Researcher: The target is a PIN domain-containing protein from Deinococcus, possibly just one domain of it, and the design is a 65-residue minibinder.

Target sequence: MVKQPPSTPALLDASAILALLRGEVGKDAVLAALEQRPCSVSSVTLTELEGKVIGRGEYTPMQIRAALETVAPLMTELAFDAACREKATFYYARKNPYNLSLGDAACLGTAEAHGMSVLTAEGNWANLPDLGVNVELIR

Starting binder: SLEKKLRESLELFREIVRDFRDDGDDDGSSEEIEPLFEVMLKIYENIFGGDPEVIEEFREELRRL

Where is the site?

Modeller: On a mostly helical surface spanning the target's Leu20 to Glu35 and Met62 to Leu74, facing the binder's first two helices. All structures and outcomes here are computed, with no experiment to confirm them. Each variant is compared with the incumbent, the best design so far.

Researcher: True or false: S9P with N46P strengthens binding.

Modeller: False; predicted binding gets far weaker, and no reliable pose emerges. In the incumbent, Ser9 in helix 1 hydrogen-bonds to the backbone of the target's Thr70, and Asn46 in helix 2 to that of the target's Leu20 and Leu21. Proline cannot donate these bonds and probably distorts both helices.

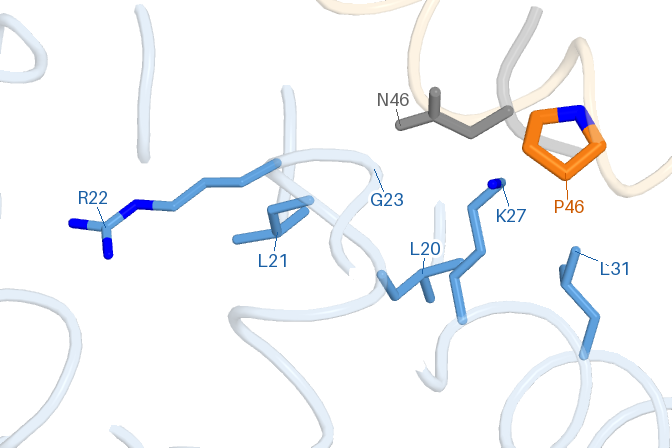
N46P near the target's Leu20, Leu21 and Lys27, with the old side chain gray, the new one orange and target residues blue. Each close-up shows one of several predicted models, with close polar atoms joined by dashes; the description keeps to bonds found in a majority of the models.

Researcher: Is the L36V, V39W, K42Y variant a stronger binder?

Modeller: No, it's predicted to be much weaker, with no dependable placement. On binder helix 2, Leu36 and Val39 lie against the target helix around Gln63, while Lys42 only grazes the target's Leu21 and Arg22. Tryptophan may be too bulky there, though any of these swaps could contribute.

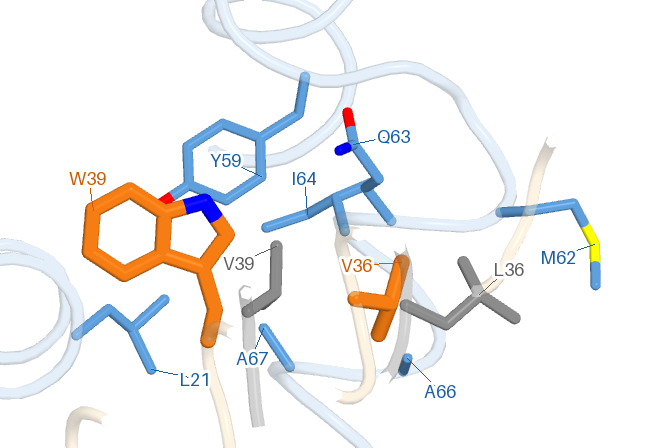
V39W and L36V, overlaid on the earlier pose, near the target's Met62, Gln63 and Ala67.

Researcher: Rate S9D with N46Q as positive, negative or null for affinity.

Modeller: Strongly negative, most likely; the model cannot settle on a complex. Glutamine keeps the amide of the binder's Asn46 but may overshoot the target backbone. Aspartate, unlike the binder's Ser9, has no hydroxyl to donate a hydrogen bond.

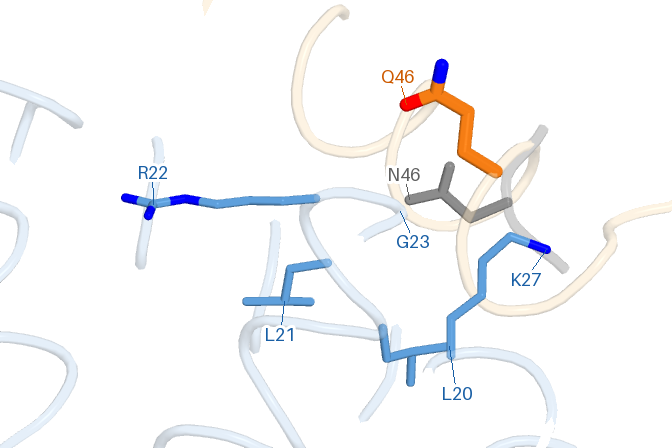
N46Q, overlaid on the earlier pose, beside the target's Leu20 and Leu21.

Researcher: True or false: S9F with N46W improves binding.

Modeller: False; it is expected to drop sharply, again without a trustworthy pose. Both small polar binder residues sit close to the target backbone, where there is probably little room for rings.

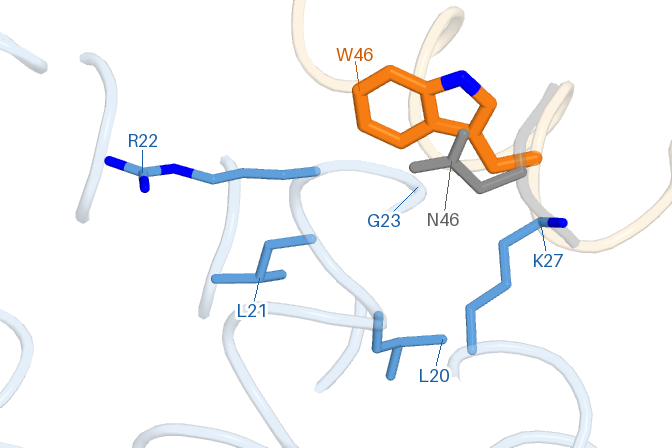
N46W near the target's Leu20, Leu21 and Gly23.

Researcher: Does L6W, P35Y, N46D make a stronger binder?

Modeller: No, a far weaker one in the prediction, and its position is uncertain. The binder's Leu6 touches the target's Leu74, and its Pro35 skims the target's Gln63. Aromatics might crowd these spots, while aspartate lacks the donor group of the binder's Asn46.

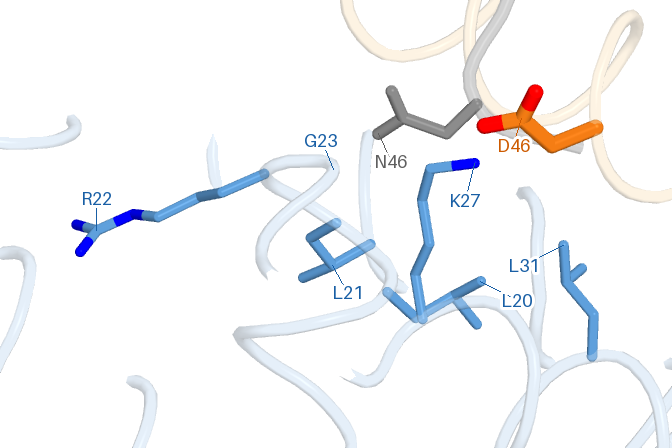
N46D near the target's Leu20, Leu21 and Lys27.

Researcher: How do you rate L12W, D26G, P35S for affinity?

Modeller: Positive, most likely, and this becomes the incumbent. Leu12 in binder helix 1 had no lasting contact, but tryptophan reaches the target's Arg65, Ala66 and Glu69. Its broad ring suits a methyl group flanked by long side chains, which plausibly explains the gain, though the swaps aren't separated. Binder position 26 stays off the interface, and 35 still only skims the target's Gln63.

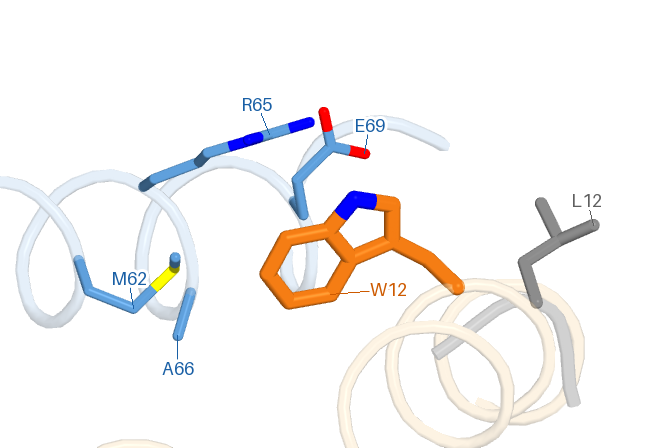
L12W with the target's Met62, Arg65, Ala66 and Glu69.

Researcher: True or false: L6N with L36A tightens binding.

Modeller: False; modelled binding is much weaker. The binder's Asn6 loses leucine's contacts with the target's Thr70 and Leu74. Its Ala36 keeps the target's Met62 but not Gln63 or Ala66. The binder's Trp12 also slips from the target's Arg65 and Ala66 toward Pro73, suggesting that lost nonpolar bulk unsettles the fit.

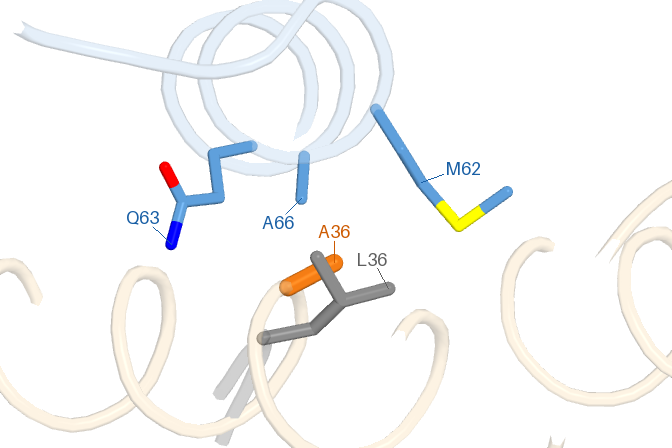
L36A facing the target's Met62, Gln63 and Ala66.

Researcher: Is the L2Q, E8R, V39F variant stronger?

Modeller: No, it's computed to be far weaker. In binder helix 1, Gln2 adds a hydrogen bond to the target's Leu34 backbone, but Arg8 loses glutamate's contact with the target's Pro73. The binder's Phe39 trades the target's Ala67 for Tyr59, and its Asn46 no longer bonds to the target's Leu20. The ring may be wedging helix 2 away.

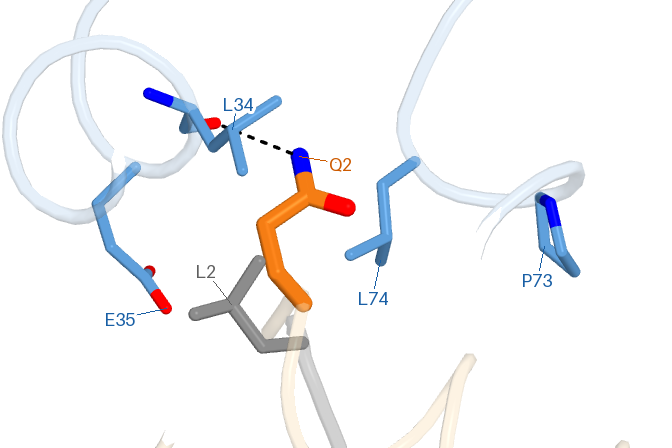
L2Q among the target's Leu34, Glu35 and Leu74.

Researcher: Positive, negative or null for W12R, S35H, I47Y?

Modeller: Heavily negative for predicted affinity, with no convincing pose. The binder loses the Trp12 ring and puts a positive charge near the target's Arg65. Tyrosine may also be too large to replace Ile47 of binder helix 2 against the target's Leu20 and Leu31. The role of the binder's His35 is unclear.

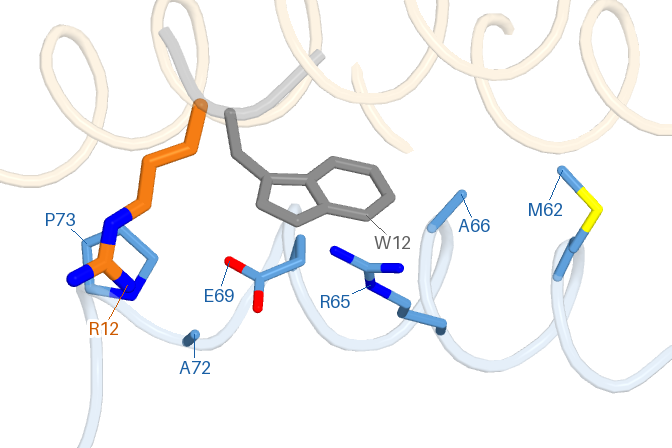
W12R near the target's Arg65, Ala66 and Glu69.

Researcher: True or false: M40H with N46D strengthens binding.

Modeller: False; predicted binding falls a long way. His40 in binder helix 2 hydrogen-bonds to the target's Thr70, which methionine only brushed. But the binder's Asp46 loses the bonds to the target's Leu20 and Leu21. A carboxylate cannot donate to backbone carbonyls, so that is the likelier cause.

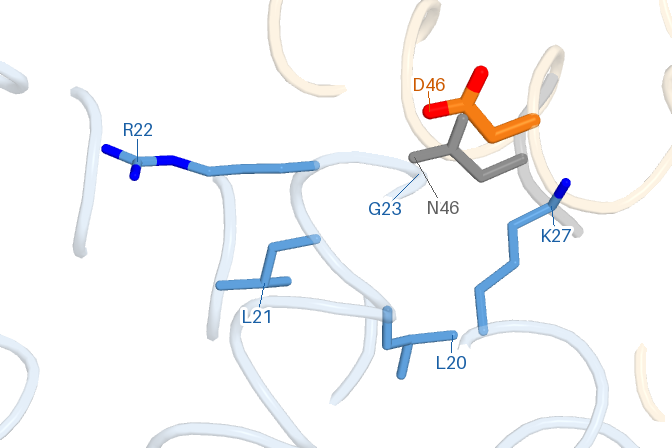
N46D beside the target's Leu20, Leu21, Gly23 and Lys27.

Researcher: Is L6A with G49D a stronger binder?

Modeller: Yes, it's predicted to be stronger, and becomes the incumbent. The binder's Gly49, in the loop after helix 2, had no stable contact; aspartate there forms a salt bridge with the target's Lys27. The binder's Ala6 leaves the target's Thr70 and only grazes Leu74, and its Ile47 leaves the target's Leu20. The charge pair may outweigh these losses, or alanine may itself help.

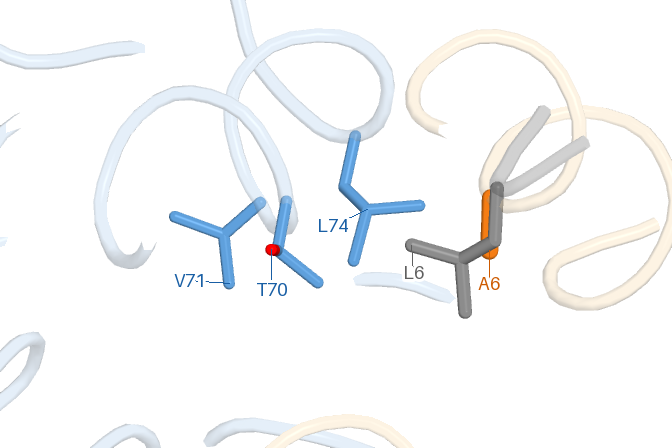
L6A facing the target's Thr70, Val71 and Leu74.

Researcher: Rate R7M with I47T for affinity.

Modeller: Negative, most likely. Binder position 7 is off the interface either way. The binder's Thr47 still touches the target's Leu31 and gains a hydrogen bond to the Leu20 backbone, but binder helix 1 loses contacts with the target's Thr70 and Pro73. This leucine-lined patch may prefer isoleucine's nonpolar bulk.

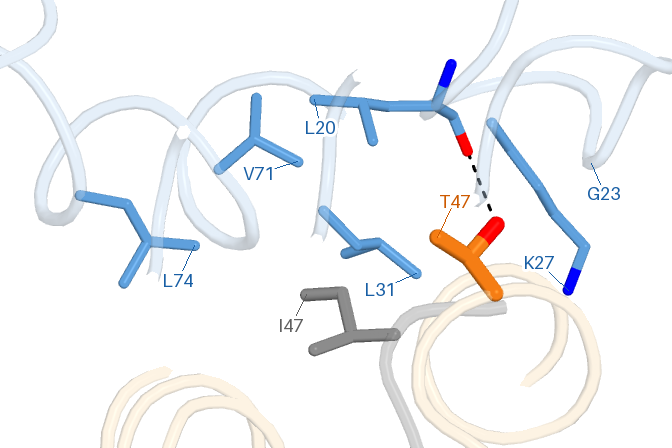
I47T near the target's Leu20, Lys27 and Leu31.

Researcher: True or false: L2R, S9D, I43Q improves binding.

Modeller: False; binding is expected to be far weaker, and no pose is credible. Ile43 in binder helix 2 nestles among the target's Leu21, Ala67 and Thr70, where a polar amide probably fits poorly. Charges also replace the binder's Leu2, by the target's Leu34, and its Ser9, by the target's Thr70.

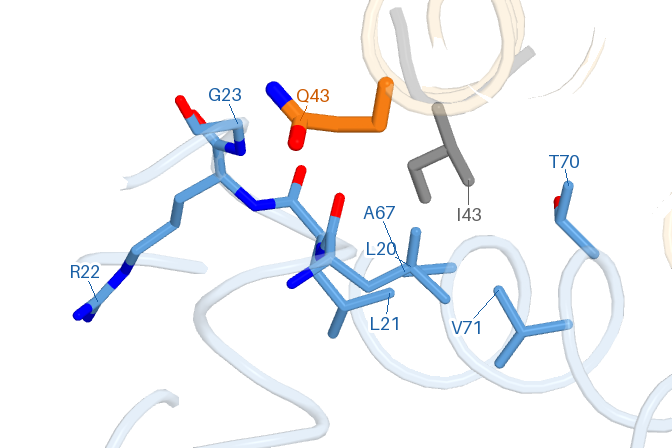
I43Q, overlaid on the earlier pose, among the target's Leu21, Ala67 and Thr70.

Researcher: Does K5R, Y44F, I47T bind more strongly?

Modeller: No, much more weakly in the model. Binder position 5 still meets the target's Pro73 and Leu74, position 44 its Thr70, and position 47 its Leu31. These unchanged contacts don't explain the drop.

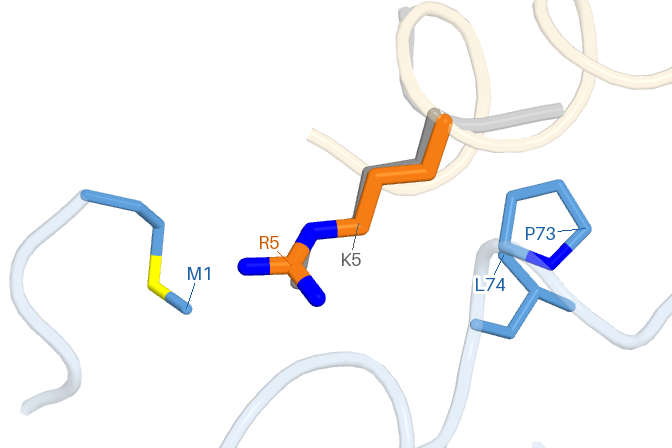
K5R beside the target's Pro73 and Leu74.

Researcher: What is your rating for E8G, I47T, L65I?

Modeller: Negative for affinity, most likely. The binder's Thr47 again bonds to the target's Leu20, while its Gly8 gives up the target's Pro73 and may loosen helix 1. The binder's Trp12 loses the target's Arg65. Binder position 65, the last residue, stays clear of the target.

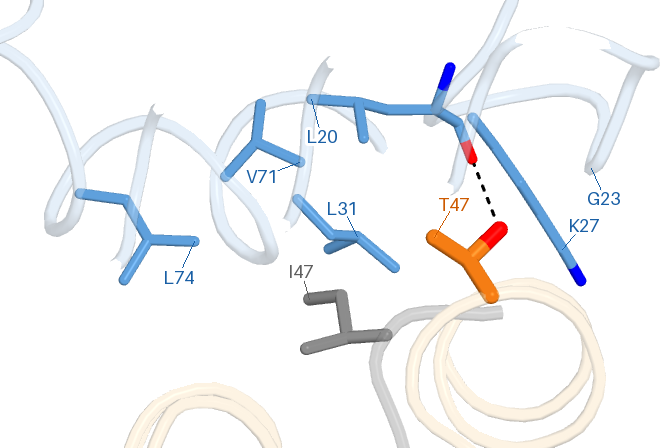
I47T with the target's Leu20, Leu31 and Val71.

Researcher: True or false: I43V, E45R, I47T strengthens binding.

Modeller: False; computed binding gets weaker. The binder's Val43 keeps isoleucine's partners, and its position 45 has none. Its Thr47 leaves the target's Leu31 and bonds to the target's Leu20, while the binder's Asn46 loses its own bond there. Threonine is again the suspect.

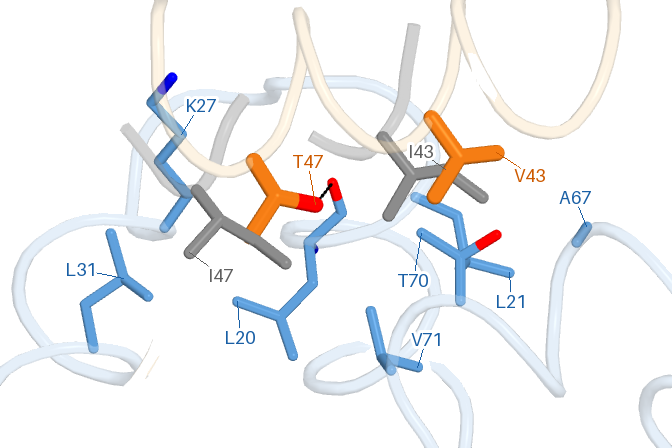
I43V and I47T near the target's Leu20, Leu21, Leu31 and Thr70.

Researcher: Is I43V with R63E a stronger binder?

Modeller: No, it's predicted to bind about as well, so the incumbent stays. The binder's Val43, smaller but still branched and nonpolar, retains the target's Leu21, Ala67 and Thr70. Position 63, in binder helix 3, is away from the interface.

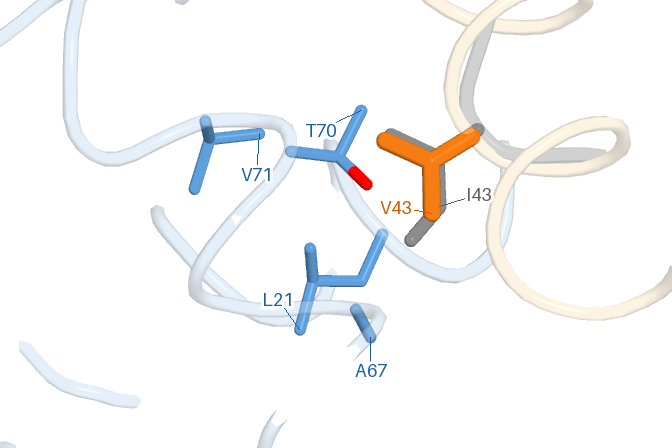
I43V among the target's Leu21, Ala67, Thr70 and Val71.

Researcher: Rate I43V, R63E, L65I for affinity.

Modeller: Positive, most likely, and all three swaps carry forward. Only L65I separates this from the previous variant, yet neither residue at that binder position contacts the target. The binder's Ser35 gains a hydrogen bond to the target's Gln63, but the contacts don't show why, so any effect is presumably indirect.

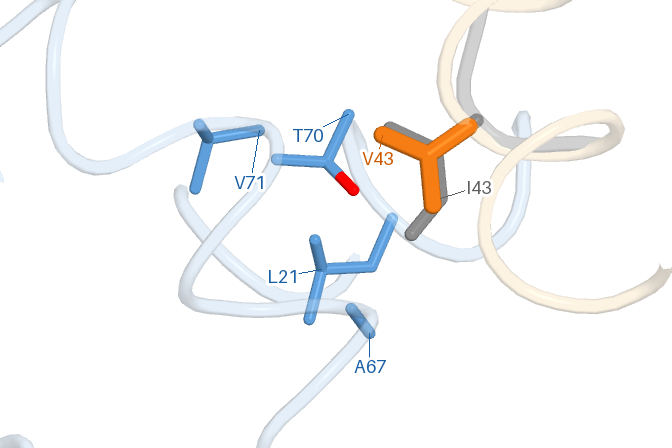
I43V facing the target's Leu21, Ala67 and Thr70.

Researcher: True or false: K5R, E31R, I47T improves binding.

Modeller: False; predicted binding is far weaker, and the binder shifts. Its Arg5 swaps lysine's packing against the target's Pro73 for a hydrogen bond to that residue's backbone. Its Thr47 bonds to the target's Leu20 and Lys27, and its position 31 stays out of contact. The binder's Ser9 and Trp12 lose the target's Thr70 and Met62 respectively, so the new bonds apparently don't repay the lost packing.

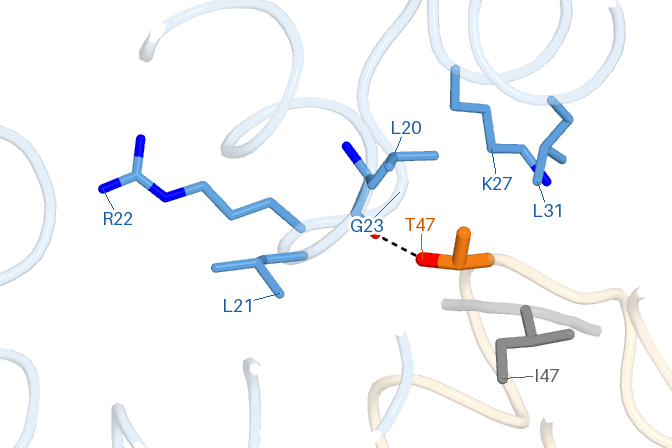
I47T near the target's Leu20, Lys27 and Leu31, with the old binder overlaid on the new pose.

Researcher: Which design is best overall?

Modeller: The one carrying L6A, L12W, D26G, P35S, I43V, G49D, R63E and L65I. Its modelled interface is confident, and it is predicted to bind far better than the start.

Final binder: SLEKKARESLEWFREIVRDFRDDGDGDGSSEEIESLFEVMLKVYENIFDGDPEVIEEFREELERI

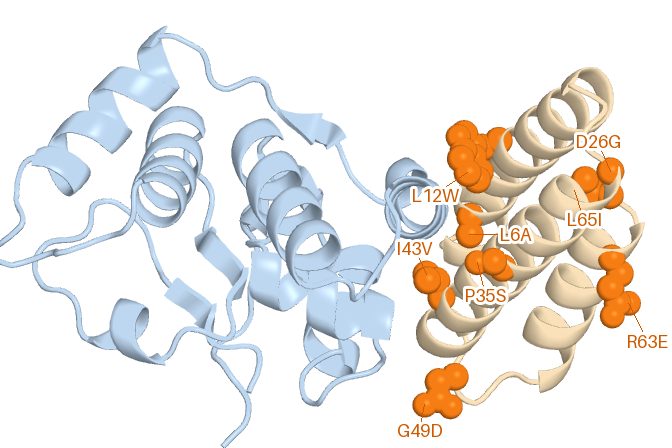
The final complex, with the target pale blue, the binder pale orange and side chains that differ from the start as orange spheres.

Researcher: What does this target want from a binder?

Modeller: The predictions favor compact nonpolar side chains on binder helix 2: Leu36 and Val39 against the target's Met62 to Ala67 stretch, valine or isoleucine at 43 by the target's Leu21 and Thr70, and Ile47 by the target's Leu31. They favor the binder's Asn46 as a donor to the target's Leu20 and Leu21 backbone, and its Asp49 opposite the target's Lys27. On binder helix 1, they favor a small Ser9 by the target's Thr70, Lys5 by the target's Pro73 and a broad Trp12 over the target's Arg65 and Ala66.

They disfavor replacing the binder's Ser9 or Asn46, putting aromatics at its position 39, and making its positions 43 or 47 polar, even when a hydrogen bond is gained. These swaps all came in combinations, so each preference remains an inference.